Researcher: The target is a phage gp6-like head-tail connector protein from Brucellaceae.

Target sequence: MVKLVTLEAVKRRQRIFHDDDDTDLDAMIEQASDIILNYINKSDPAWNDQTAPPLIQAAVLLQVGFMWANRGDADPLYAPADGYLDRRITSILYRYRKPVLA

Starting minibinder: PKLTEKRKKVLKSMKENLEEAKSGDEVKDLLPLYAILINALPPEEHKVLKEHFLPDIEKVLEKYKEIKDSEKKMIVDHFVKKIDKALSEQ

This is the structural model for those sequences.
Amino acid sequence: MVKLVTLEAVKRRQRIFHDDDDTDLDAMIEQASDIILNYINKSDPAWNDQTAPPLIQAAVLLQVGFMWANRGDADPLYAPADGYLDRRITSILYRYRKPVLA
Amino acid sequence: PKLTEKRKKVLKSMKENLEEAKSGDEVKDLLPLYAILINALPPEEHKVLKEHFLPDIEKVLEKYKEIKDSEKKMIVDHFVKKIDKALSEQ
């Protein structure tokens, strides 16, 4: 799976100063990156944590923040796919979305 | 202090997307995303951005519960001017 932001960027934004949750955070980064890529319908993972557009990285950071805040809930795998993306993500990332239709 | 390539990339992205915004609503959605990016940068290397851009973003978002289309140009011009100045300095 592709990671579009670094673990350190997530930790800085969330003010996490320890390494105890690194494995969980890495998984969240991979999941959030996949959700964003699927939303914009991009099958070409040419991006990485250095080359992804800044708005894409902001969207991934926001999504990881949501997952991190809810990490104690009953089901973090209750996937926040299309129905749970923050409106700021969807309203901005629409400009990156590739048409799937004919 | 010099801007890193990462900080320049963020500032260029912010300028381009604010200039392309079609409405006050788009400006209102963009600014929080750039605040998120600034807060994700290393503290010592991003002090200038946090001190000069983050407060302005927060002020606009607090002052304008909604950004009307008539207000968009003024707000965009403010940020673009600051960004251009930051990019022209060493």
């Amino acid at each position: 799976m592709v990671k579009l932001v670094t673990l350190e960027a997530v930790k800085r934004r969330q003010r996490i100063f320890h390494d105890d949750d690194d494995t969980d955070l890495d998984a969240m980064i991979e999941q959030a990156s996949d959700i964003i890529l699927n939303y914009i319908n991009k099958s070409d993972p040419a991006w990485n944590d250095q080359t992804a557009p800044p708005l894409i990285q902001a969207a991934v950071l926001l999504q990881v923040g949501f997952m991190w805040a809810n990490r104690g809930d009953a089901d973090p795998l209750y996937a926040p796919a299309d129905g749970y993306l923050d409106r700021r993500i969807t309203s901005i990332l629409y400009r990156y979305r590739k048409p799937v239709l004919a | 202090p010099k801007l890193t390539e990462k900080r320049k990339k963020v500032l260029k992205s912010m300028k381009e997307n604010l200039e392309e915004a079609k409405s006050g609503d788009e400006v209102k959605d963009l600014l929080p995303l750039y605040a998120i990016l600034i807060n994700a940068l290393p503290p010592e290397e991003h002090k200038v951005l946090k001190e000069h851009f983050l407060p302005d973003i927060e002020k606009v978002l607090e002052k304008y519960k909604e950004i009307k289309d008539s207000e968009k140009k003024m707000i965009v011009d403010h940020f673009v001017k600051k960004i251009d100045k930051a990019l022209s300095e060493q």

Modeller: Every structure and binding outcome here comes from computation rather than measurement.

Researcher: What does N39E/L41Q do to the starting binder?

Modeller: It is predicted to bind better and becomes the running best. Binder Asn39 only grazes target Arg12 and Arg13, whereas Glu39 forms a salt bridge with Arg13. In the binder's loop, Gln41 turns a marginal contact with Arg12 into a backbone hydrogen bond. Either gain could offset the lost salt bridge between binder Asp29 and target Arg87.

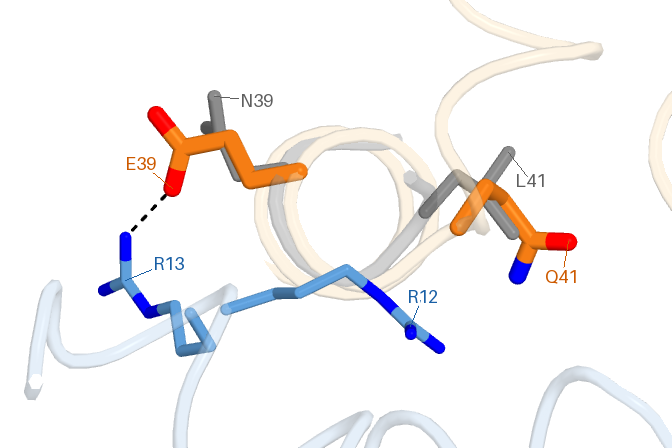
N39E/L41Q beside target Arg12 and Arg13, with old side chains gray, new ones orange and target residues blue. In every panel, a dashed line is a polar contact in that particular model; the text goes by what most predictions agree on, which may be fewer bonds.

Researcher: And adding E20H/Q41R?

Modeller: It underperforms badly in silico. The binder loses Glu20's salt bridge to target Arg95 and Gln41's hydrogen bond to target Arg12. Removing an acid and adding a positive charge probably suits this arginine-rich surface poorly.

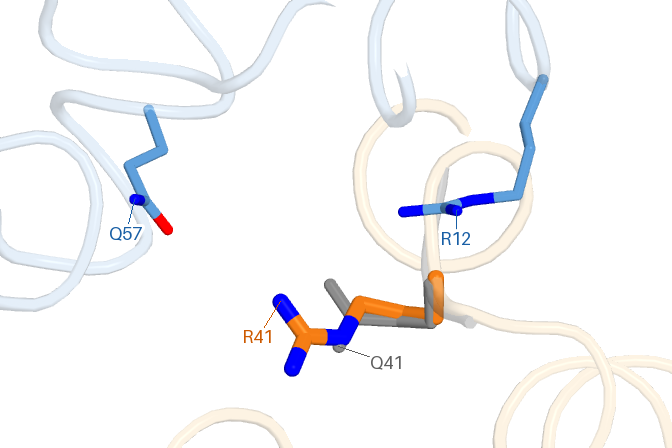
Q41R near target Arg12 and Gln57.

Researcher: How does S13Y/P42R fare?

Modeller: It is predicted to bind far worse. Binder Ser13 and Pro42 normally rest against target Pro54 and Arg12, respectively. The variant cannot be placed reliably, so crowding by tyrosine and repulsion between arginines are only guesses.

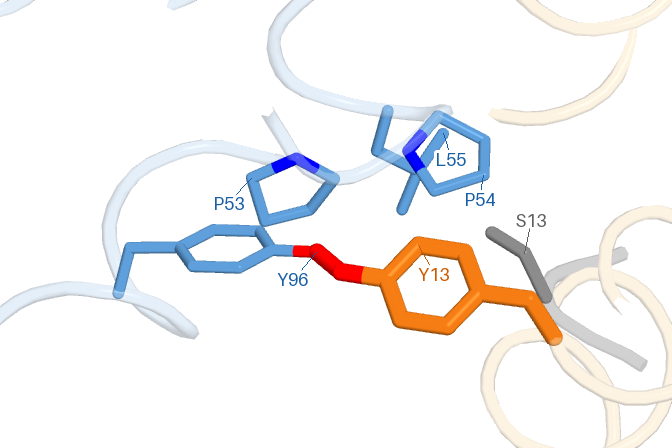
S13Y near target Pro54, Leu55 and Tyr96.

Researcher: What about E39R/A40L, in the binder's second helix?

Modeller: That is predicted to impair binding severely, with no dependable binding arrangement. Arginine replaces the acid paired with target Arg13, while leucine may overfill the space where binder Ala40 meets target Ala9 and Leu61.

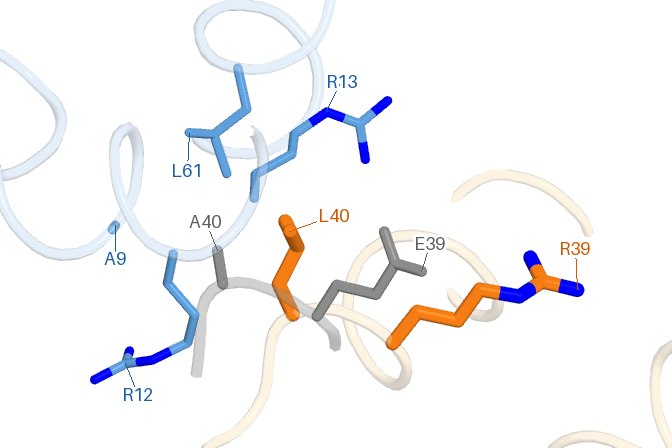
E39R/A40L with target Ala9, Arg12, Arg13 and Leu61.

Researcher: What happens with L30R/Y34A?

Modeller: It greatly underperforms in silico. Binder Leu30 lies against target Leu55 and Ile92, but Arg30 brings positive charge close to target Arg95. Ala34 also loses the tyrosine's contact with Leu55. Repulsion and lost hydrophobic packing could both contribute.

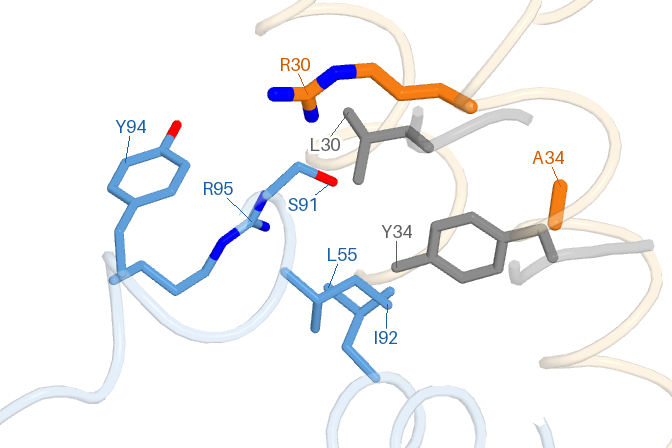
L30R/Y34A near target Leu55, Ile92 and Arg95.

Researcher: And the round with S13I/L33Y?

Modeller: The variant is predicted to bind much worse, and its placement is uncertain. Binder Leu33 nestles among target Leu55, Ala58, Leu62 and Ile92, where tyrosine may be too large. Ile13 could also crowd target Pro54.

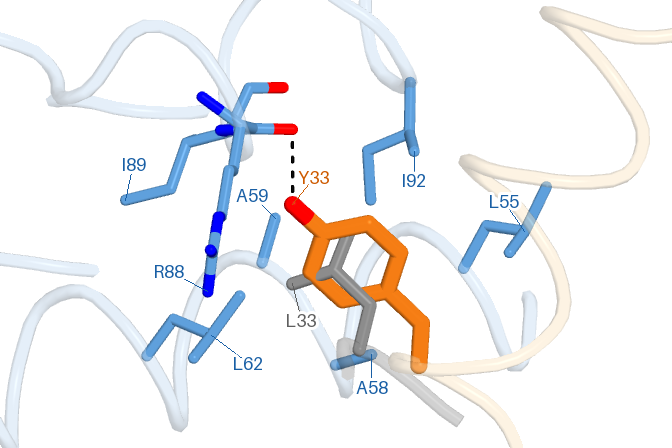
L33Y among target Leu55, Ala58, Leu62 and Ile92.

Researcher: How about P32E/E39D?

Modeller: This pair outperforms the running best in silico and is carried forward. Binder Pro32 has no stable contact at this stage, while Glu32 lies along target Arg88 and forms a salt bridge. The shorter Asp39 keeps the bridge to target Arg13, packs against it and also pairs with target Arg15. Better charge matching is the likely reason, though neither substitution is isolated.

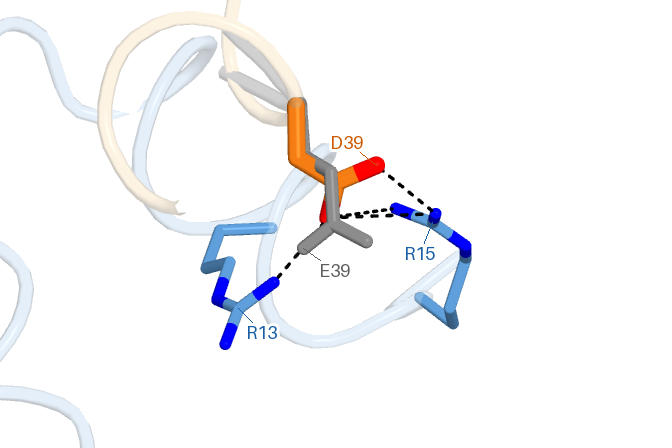
E39D with target Arg13 and Arg15.

Researcher: What does R7E/E26W do on top of that?

Modeller: It is predicted to improve binding and becomes the running best. In the binder's loop, Trp26 trades a salt bridge with target Arg95 for packing against Arg95 and Ile92. A broad ring can cover both a hydrophobic side chain and an arginine, perhaps offsetting the hydrogen bonds lost by binder Asn17 and Gln41. Binder position 7 has no steady contact either way, but its charge reversal might help too.

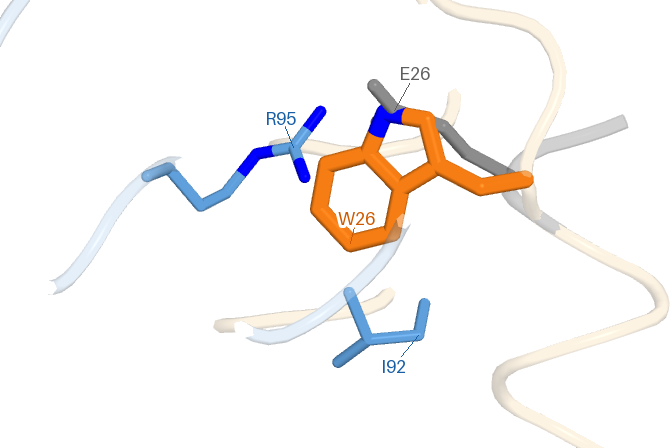
E26W beside target Ile92 and Arg95.

Researcher: And A40Y/P43Q?

Modeller: It is predicted to bind far worse. Binder Tyr40 keeps the backbone hydrogen bond to target Arg12 but leaves target Ala9 and Leu61 for Arg13, and binder Asp39 loses its bridge to target Arg15. The ring probably cannot fit where alanine does. Gln43 gives up only a faint contact with Arg12.

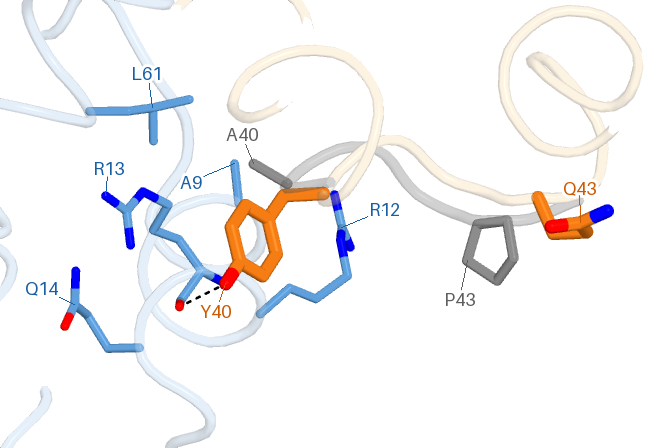
A40Y/P43Q near target Ala9, Arg12, Arg13 and Leu61.

Researcher: What comes of L33E/L37M?

Modeller: It underperforms in silico. Binder Met37 retains leucine's contacts with target Pro54 and Ala58, but Glu33 keeps only target Ile92. A charge facing that hydrophobic patch is the likelier problem.

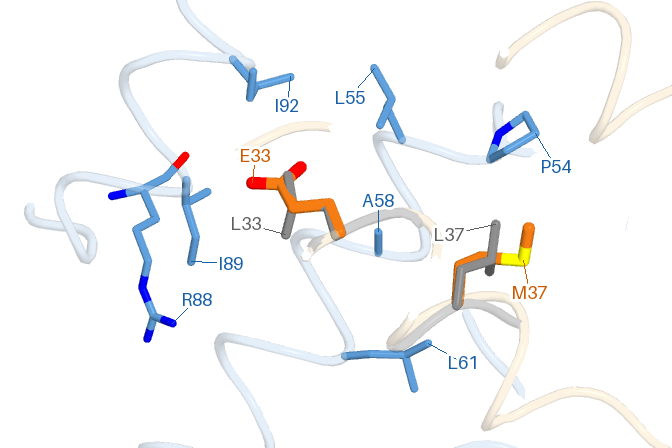
L33E/L37M with target Pro54, Leu55, Ala58 and Ile92.

Researcher: How does L30T/I36H compare?

Modeller: It is predicted to bind worse. Binder Thr30 loses target Leu55 and scarcely reaches Ile92. His36 gains a hydrogen bond to target Arg13 but loses isoleucine's contact with target Leu61. The polar gain seems insufficient to replace the packing.

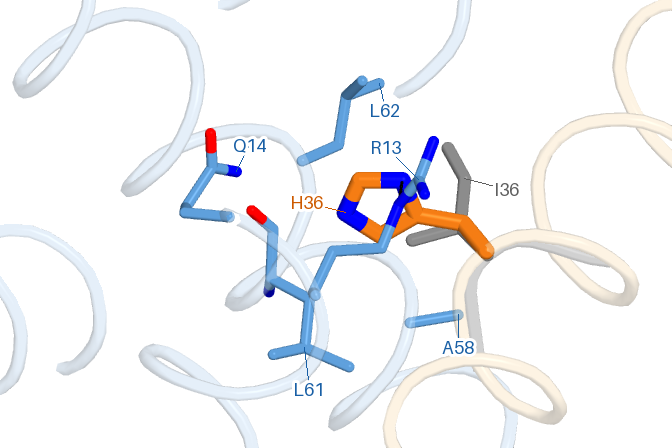
I36H beside target Arg13, Leu61 and Leu62.

Researcher: What about W26E/D29N?

Modeller: It is predicted to bind about as well, so the running best stays. Binder Glu26 touches target Ile92, hydrogen-bonds to target Tyr94 and pairs with target Arg95, which binder Glu20 releases. Asn29 loses the bridge to target Arg87, present again in the running best, but keeps its packing and its hydrogen bond to target Ser91. Gains and losses may cancel.

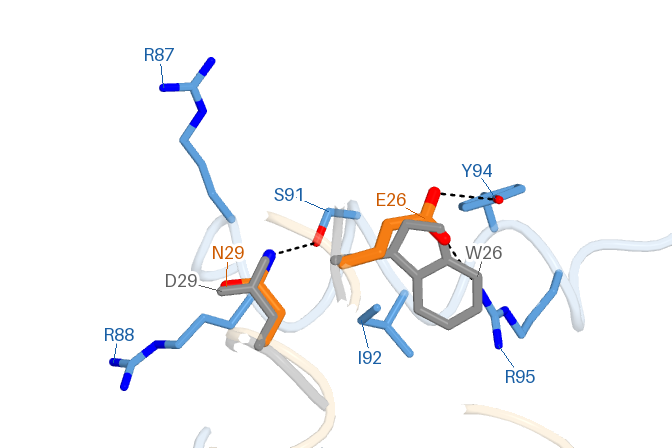
W26E/D29N near target Arg87, Ser91, Tyr94 and Arg95.

Researcher: And S13L/N17V, in the binder's first helix?

Modeller: That is predicted to impair binding greatly. Leu13 still meets target Pro54, and Val17 makes fuller contact with target Leu55. However, binder Lys9 loses both Pro54 and its hydrogen bond to the backbone of target Gln50, suggesting that added bulk disturbs how this helix sits.

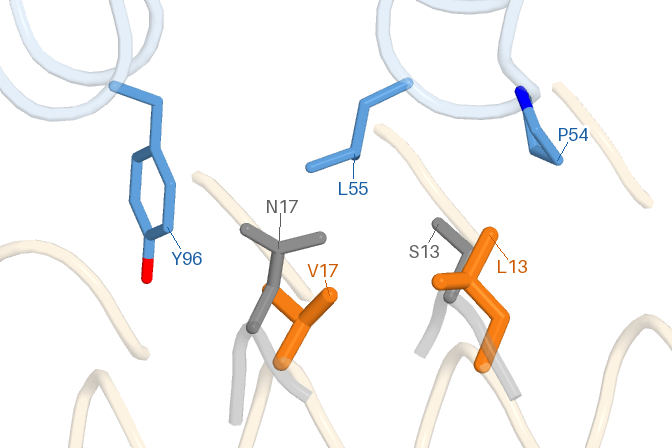
S13L/N17V with target Pro54, Leu55 and Tyr96.

Researcher: What does K6M/Y34F do?

Modeller: It performs about the same in silico and is not kept. Binder Phe34 still touches target Leu55, so the hydroxyl looks dispensable. Met6 loses only lysine's slight brush with target Gln50.

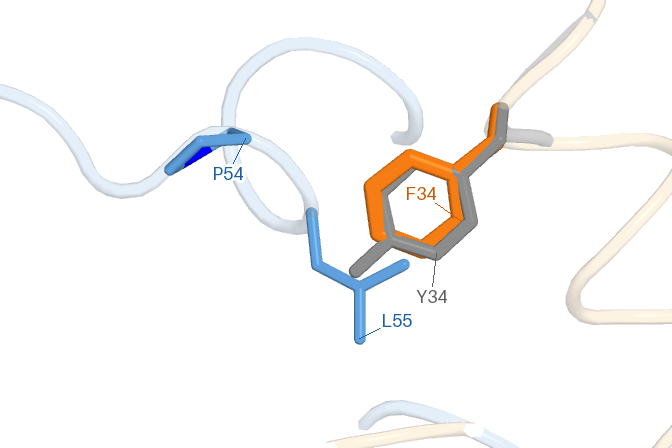
Y34F beside target Pro54 and Leu55.

Researcher: How does the V10I/N17R round go?

Modeller: The variant underperforms by a wide margin in silico. Binder Val10 and Asn17 only skim target Pro54 and Leu55, respectively, and the new complex is too uncertain for contacts to explain the drop.

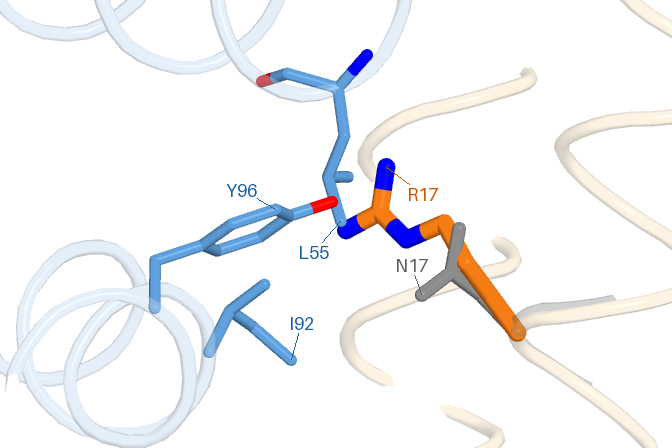
N17R laid onto the earlier design's pose, near target Leu55, Ile92 and Tyr96.

Researcher: And D29P/L33I?

Modeller: It is predicted to bind much worse, with no trustworthy placement. Proline removes the binder side chain that engages target Arg87 and Ser91, and may distort the helix. Isoleucine branches nearer the backbone than leucine and may fit the hydrophobic patch poorly.

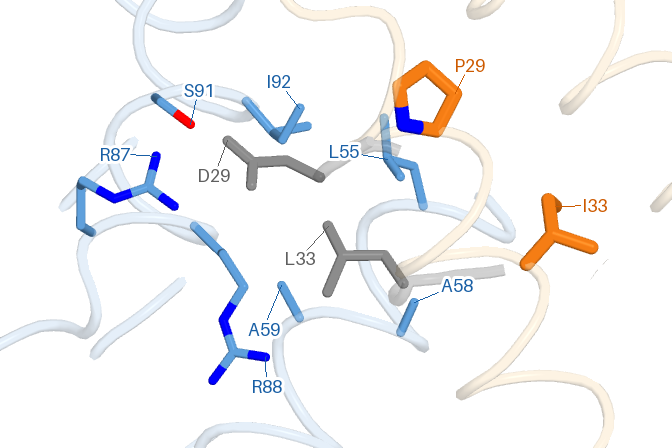
D29P/L33I laid onto the earlier design's pose, near target Leu55, Arg87, Ser91 and Ile92.

Researcher: What about L33Q/I36M?

Modeller: It is predicted to impair binding sharply. Binder Gln33 hydrogen-bonds to the backbone of target Arg88 but abandons target Leu55, Ala58 and Leu62, while binder Glu32 loses its salt bridge. Met36 keeps isoleucine's partners and adds target Ala58, making Gln33 the likelier cause.

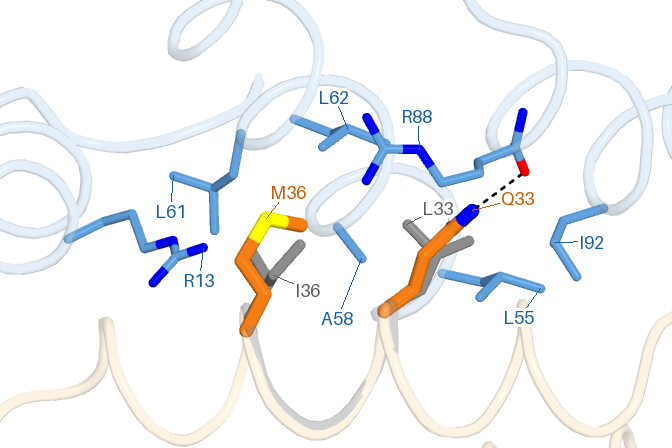
L33Q/I36M among target Leu55, Ala58, Leu62 and Arg88.

Researcher: Which design is best overall?

Modeller: The one from round eight, carrying R7E/E26W/P32E/N39D/L41Q relative to the start. It is predicted to bind far better than the starting binder.

Final sequence: PKLTEKEKKVLKSMKENLEEAKSGDWVKDLLELYAILIDAQPPEEHKVLKEHFLPDIEKVLEKYKEIKDSEKKMIVDHFVKKIDKALSEQ

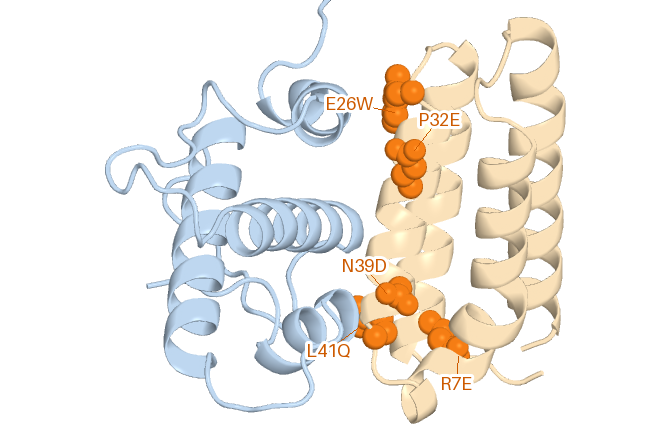
The final complex, with the target pale blue, the binder pale orange and side chains that differ from the start as orange spheres.

Researcher: What does this target want from a binder?

Modeller: The predictions favor a hydrophobic helix face bordered by acids. Binder Leu30, Leu33, Tyr34, Ile36 and Leu37 cover the target patch formed by Pro54, Leu55, Ala58, Leu61, Leu62 and Ile92. Every variant replacing Leu33 fares worse, whereas phenylalanine appears acceptable at 34.

Around that core, binder Glu20, Asp29 and Glu32 pair with target Arg95, Arg87 and Arg88, respectively, and binder Asp39 with target Arg13 and Arg15. Binder Trp26 adds packing, although Glu26 together with Asn29 does about as well.

Because substitutions come in pairs, preferences at single positions remain inferences. Still, the predictions favor keeping binder Ser13 and Ala40 small, and avoiding polar replacements in the core, proline at 29 and new positive charges beside the target's arginines.